The target is a bacterial DUF1476 domain-containing protein.

Target sequence: MSDSFQKRQNAFEAKFQNDQETIFKTRARTAKKFGLWVAKEMGLGDAEAAEYADQLIDLGMKDPRFDAVVEHVKKDLPDFNEARLEVELERCQDEAQASIAAEMAKKESA

Starting minibinder: SWREAQARFRRLATEGEDVTPEELRAAAYRLIRALKAAGRIEDARKIYENYTGIDPALNEEFFQ

Predicted starting complex, target first:
């Protein structure tokens, strides 16, 4: 992954030092969102899209840098260059981070 | 089976609305132990490191 992507990931995770559950959830949700986007580009139906996203989540569990995820996706979207895939992965990461922030805000307001 | 443990851990990490930290941790360690029992030691080490942030070499007894 690019230095930019890694710096953004590191900055978020530094905010949650010692909260490994939040860090892990964020990574897993990033992979899920990215997998669903890829499946949509491939024209998969809902069931196949969910299975595809599950595969990417499982790859990300073993590689928090997302290198394995991107290498897997390159095979399935050969017309997308790596820079394009990284832009979409960054978008998915931002959305995952926002969902975590929303969950934390709900817990504090209860 | 480690496949069932992996599916549960994935669901709790991505779809659990009322998942407590204790439930997620239990699912993570259940997957790690299932992977060890299936002989998938390297996968177990990777998940351990990525979940805990701890180098697996510092806890080799857990992976015996």

All structures and binding outcomes here were predicted by computation, and none has been measured.

## Variant 1: R10H

Arg10, on the binder's first helix, formed salt bridges with target Asp54 and Asp58 and rested against Ile57 and Met61. Against the starting design, the first parent, R10H was predicted to lose on binding. Histidine hydrogen-bonded to Asp54, but both salt bridges vanished, along with several neighboring contacts. This acidic patch probably prefers a long, positive side chain.

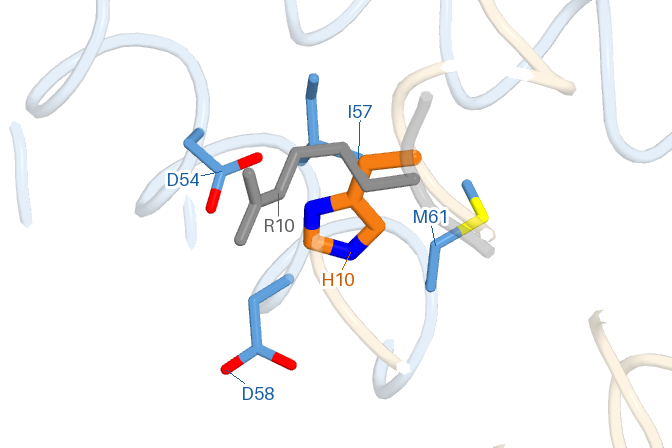
R10H, with the old side chain gray, the new one orange, and target Asp54, Ile57, Asp58 and Met61 blue. Dashes in these pictures mark polar contacts in a single prediction; the description keeps to bonds found in a majority of the models.

## Variant 2: Q6V+P21Q+I47Q

Binder Gln6 hydrogen-bonded to target Asp58, Pro21 touched target Glu21, and Ile47 lay against target Met61 and Lys62. The variant lost heavily to the parent on predicted affinity. It could not be placed reliably on the target, and no single swap can take the blame.

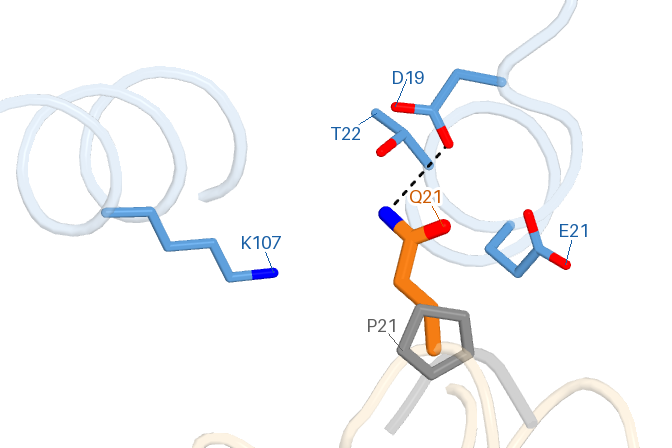
P21Q with target Asp19, Glu21, Thr22 and Lys107.

## Variant 3: T14I

Thr14, at the end of binder helix 1, touched target Ala28, Lys32 and Ile57. As modeled, T14I appeared to impair binding. Isoleucine kept those neighbors and added target Arg29, while binder Tyr51 lost its hydrogen bond to target Glu21. The local contacts don't explain the loss.

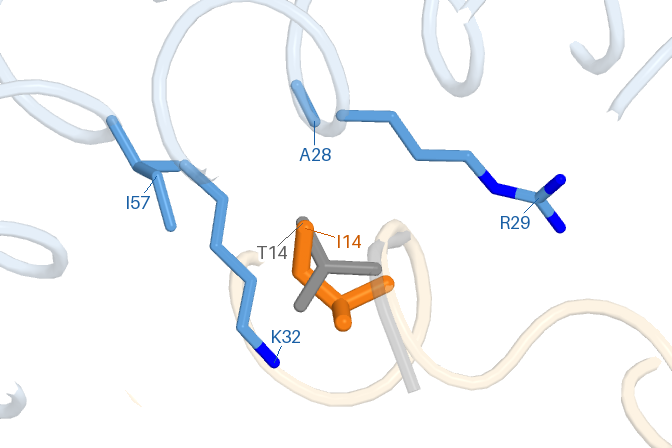
T14I among target Ala28, Arg29, Lys32 and Ile57.

## Variant 4: F9G

Phe9, on binder helix 1, sat against target Phe24 and Met61. For F9G, the prediction was a large loss in affinity, with no dependable bound arrangement. Glycine probably left that hydrophobic patch uncovered and may also have loosened the helix.

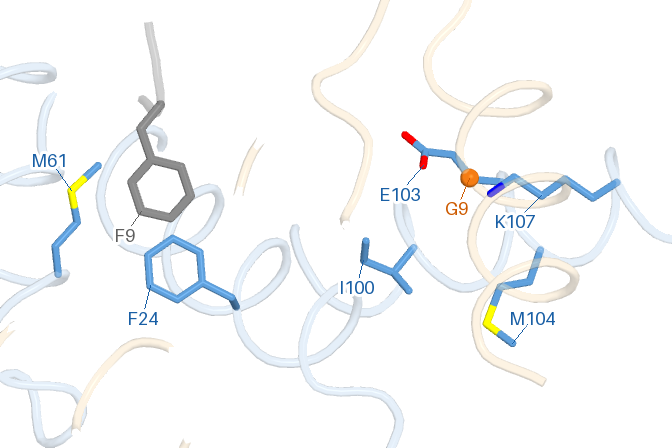
F9G laid onto the parent's pose, with target residues including Phe24 and Met61.

## Variant 5: N50G

Asn50, on binder helix 3, touched target Pro64 and hydrogen-bonded to the backbone of Met61 and Lys62, while its own backbone bonded to target Arg27. With N50G, predicted recognition of the target was about equal to the parent's, and the swap was not kept. Only the Arg27 bond survived, suggesting that the side chain added little overall.

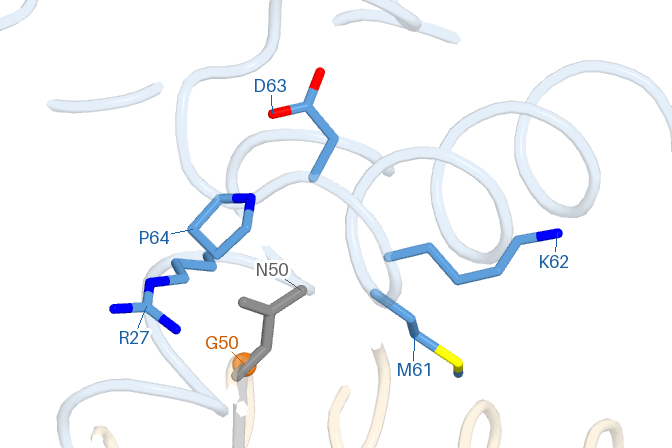
N50G beside target Arg27, Met61, Lys62, Asp63 and Pro64.

## Variant 6: F9Y+A13T+I47R

Binder Phe9 and Ala13 both touched target Phe24, Phe9 also reached target Met61, and Ile47 met target Met61 and Lys62. The variant showed far poorer computed binding, and its position on the target was uncertain. All three swaps brought polar groups to a largely greasy surface, a plausible but shared cause.

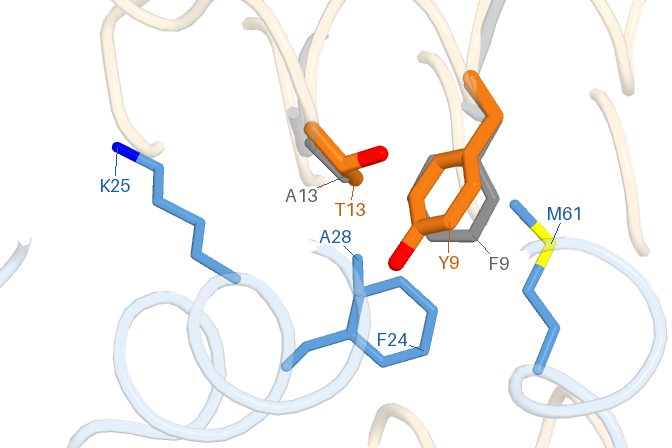
A13T and F9Y laid onto the parent's pose, near target Phe24, Lys25, Ala28 and Met61.

## Variant 7: F9L

Leucine replaced the binder's Phe9 ring, which spanned target Phe24 and Met61. Against the parent, F9L was predicted to win on binding, and it became the new parent. Leu9 kept both contacts, and the backbone of binder Ala13 gained a hydrogen bond to target Arg29. A smaller hydrophobe may have let the helix settle better while still covering the patch, which glycine could not do.

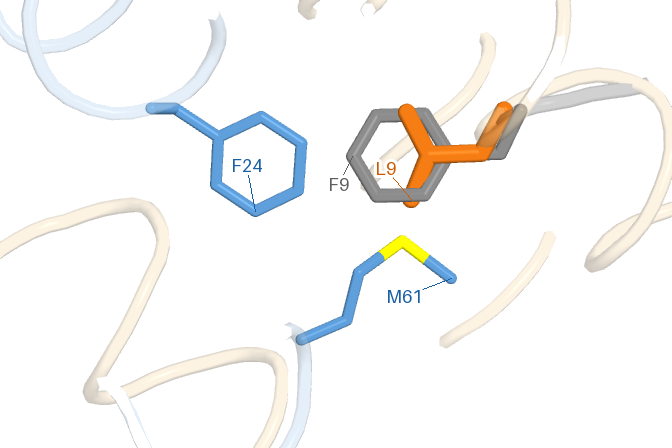
F9L against target Phe24 and Met61.

## Variant 8: V19L

Val19, in a binder loop, only grazed target Lys107. The V19L variant roughly tied with the parent on predicted affinity and was set aside. Leucine stayed just as peripheral, and the lost contact between binder Pro21 and target Glu21 apparently mattered little.

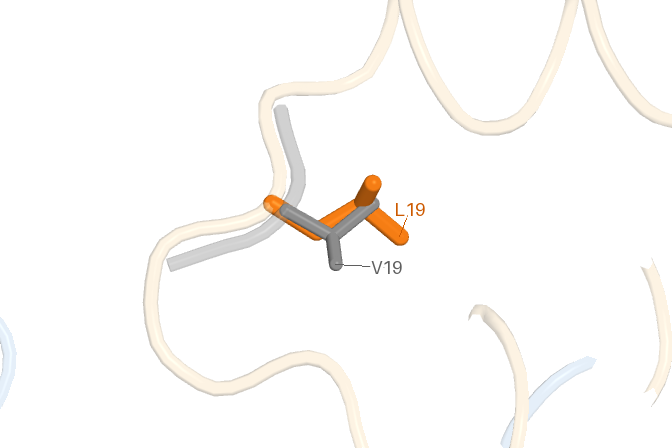
V19L, with no target residue close enough to be drawn.

## Variant 9: A13F+E17Q+K46L

Binder Ala13 touched target Phe24 and bonded to Arg29. Glu17, in the loop, brushed target Glu103 and Lys107, and Lys46, on helix 3, leaned on target Lys62. In the model, the three swaps appeared to impair binding severely.

Phe13 still met Phe24, Leu46 still met Lys62, and Gln17 skimmed target Glu21. However, binder Leu9 lost Phe24, and Thr14 lost target Ala28 and Arg29. The bulky ring may have propped helix 1 away, though A13F was never tested alone.

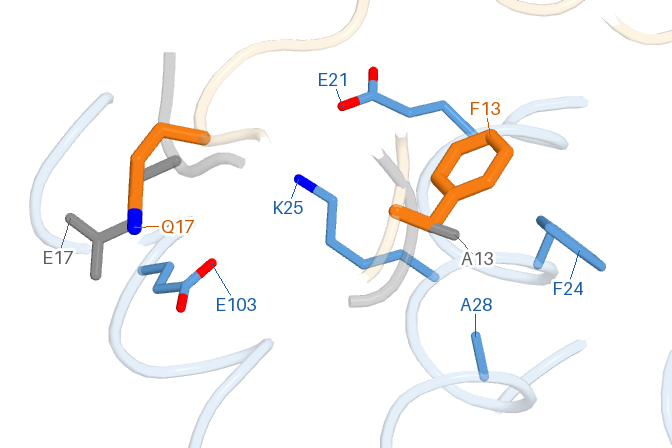
A13F and E17Q with target Glu21, Phe24, Lys25, Ala28 and Glu103.

## Variant 10: E15G+E17P+Y51F

In the binder loop, Glu15 formed a salt bridge with target Lys32, and Glu17 lay at the fringe of target Glu103 and Lys107. On helix 3, Tyr51 hydrogen-bonded to target Glu21 and touched Phe24. The computed result was a gain in affinity, and all three swaps were carried forward.

Gly15 gave up the salt bridge but took over the backbone bond to target Arg29 from binder Ala13. Pro17 rested on Glu103, Phe51 kept only Phe24, and binder Thr14 lost target Arg29 and Ile57. A reshaped loop with less negative charge near Glu103 may have helped, but the contributions cannot be separated.

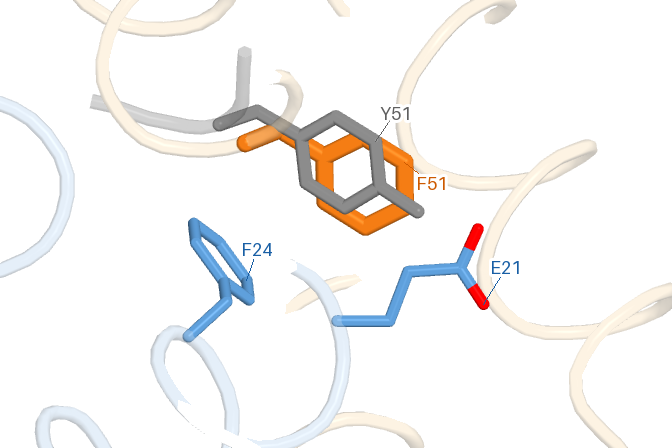
Y51F beside target Glu21 and Phe24.

## Variant 11: R25E+I47V+E61P

Arg25, on binder helix 2, formed a salt bridge with target Glu21. Binder Ile47 covered target Met61 and Lys62, while binder Glu61 had no lasting contact. Predicted recognition was poorer than in the parent. Glu25 put a negative charge beside Glu21, Val47 hardly reached its partners, and Pro61 stayed off the interface. Repulsion and looser packing could both have contributed.

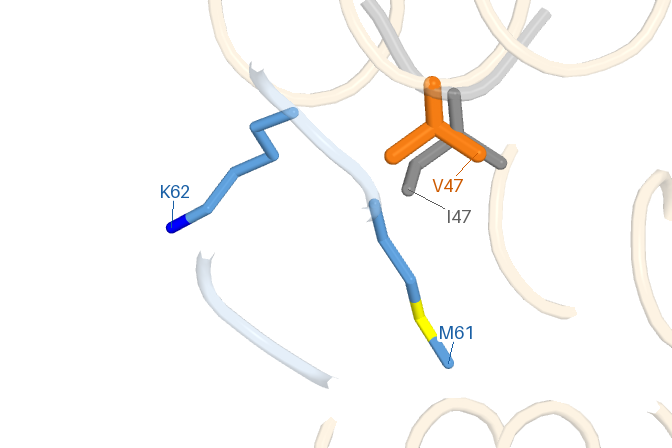
The I47V swap of this variant, with target Met61 and Lys62.

## Variant 12: I47V

This time the only swap was at Ile47, the helix 3 residue lying across target Met61 and Lys62. The variant showed poorer predicted binding. Valine, one carbon smaller, made only glancing contact with both, and a new backbone bond from binder Asn50 to target Arg27 did not make up for it. Isoleucine's extra reach seems to matter.

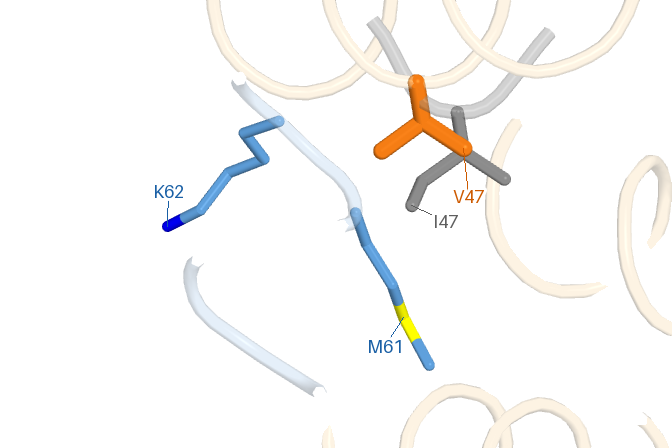
I47V alone, facing target Met61 and Lys62.

## Variant 13: R40Y

Arg40, in a binder loop, had no consistent partner on the target. R40Y was predicted to roughly tie with the parent on binding and was not adopted. Tyrosine found no regular partner either, which probably explains the tie.

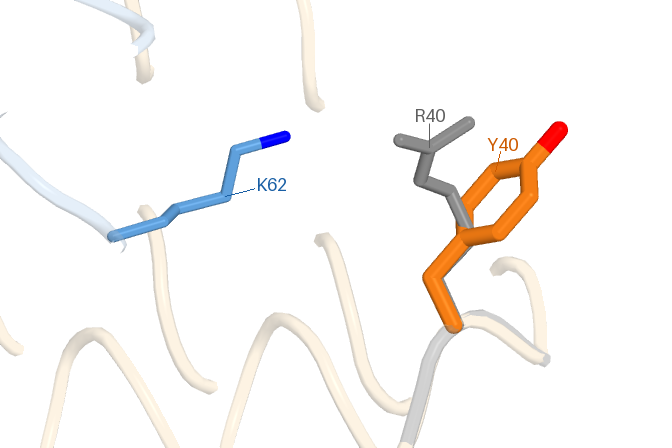
R40Y with target Lys62.

## Variant 14: L24N

Leu24, on binder helix 2, nestled against target Glu21 and Lys25. The L24N variant lost by a wide margin on predicted affinity, and no trustworthy complex emerged. Both target residues are charged, but their carbon stems offer nonpolar surface, which a polar asparagine probably covers poorly.

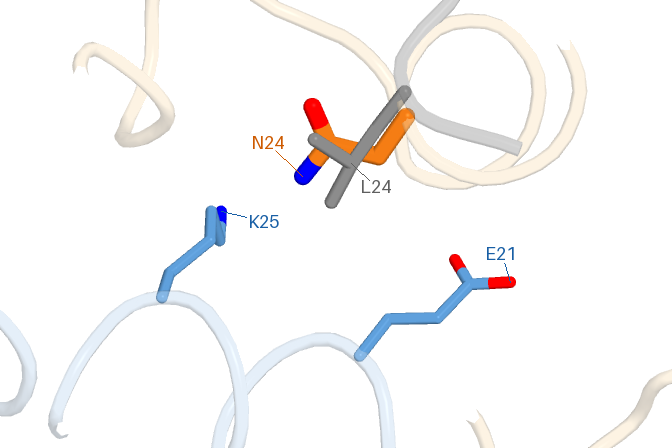
L24N laid onto the parent's pose, beside target Glu21 and Lys25.

## Variant 15: I47V+L58P+F63L

Binder Ile47 touched target Met61 and Lys62, whereas Leu58 and Phe63, in the binder's tail, made no persistent contact. Modeled together, the swaps appeared to weaken binding. The tail stayed uninvolved, and Val47 again fell short, although binder Asn50 gained contacts with target Arg27 and Met61. The I47V swap alone could account for this.

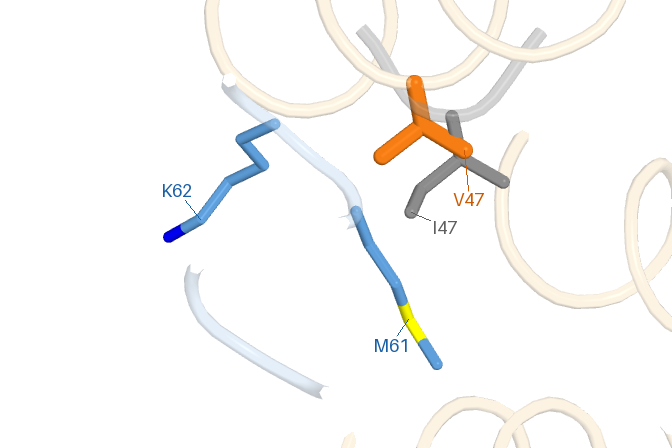
Position 47 of I47V+L58P+F63L, with target Met61 and Lys62.

## Variant 16: R30D+L31Y+I47V

Neither Arg30 nor Leu31, on binder helix 2, regularly met the target, while Ile47 contacted target Met61 and Lys62. Predicted recognition was about level with the parent, which was retained. Val47 remained marginal and Asp30 uninvolved, but Tyr31 reached Met61, and binder Gln6 lost its hydrogen bond to target Asp58. Tyrosine may have replaced the packing that valine gave up, though its effect was not separated from that of R30D.

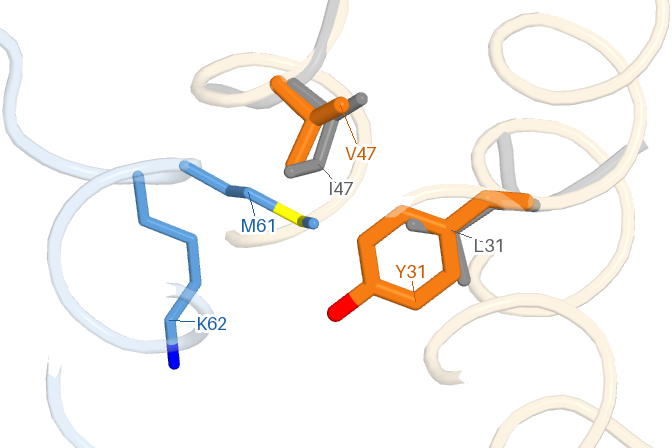
I47V and L31Y around target Met61 and Lys62.

## The final design and what the target wants

The best design by prediction carried F9L+E15G+E17P+Y51F: SWREAQARLRRLATGGPDVTPEELRAAAYRLIRALKAAGRIEDARKIYENFTGIDPALNEEFFQ

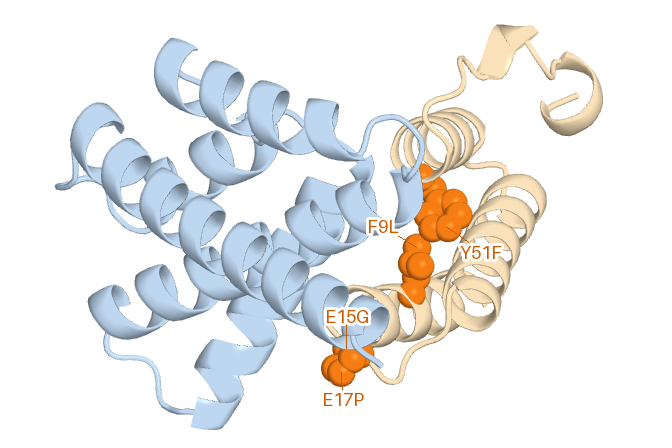
The final complex, with the target pale blue, the binder pale orange, and the side chains changed by F9L+E15G+E17P+Y51F as orange spheres.

The predictions favor well-fitted hydrophobic cover over target Phe24 and Met61, supplied by binder Leu9, Ala13, Ile47 and Phe51. Size mattered: leucine did better than phenylalanine at position 9, and isoleucine better than valine at 47. They also favor nonpolar Leu24 against target Glu21 and Lys25, threonine over isoleucine at 14, and a long, positive Arg10 facing target Asp54 and Asp58. Support for a small residue at 13, a positive one at 25, Phe51 and the Gly15/Pro17 loop comes only from combined swaps.

The models argue against stripping side chains from the hydrophobic contacts or making them polar, and more tentatively against crowding position 13 or placing an acid beside target Glu21. Binder positions 19, 40 and 50 each tolerated the one swap tried, and look like places with more freedom.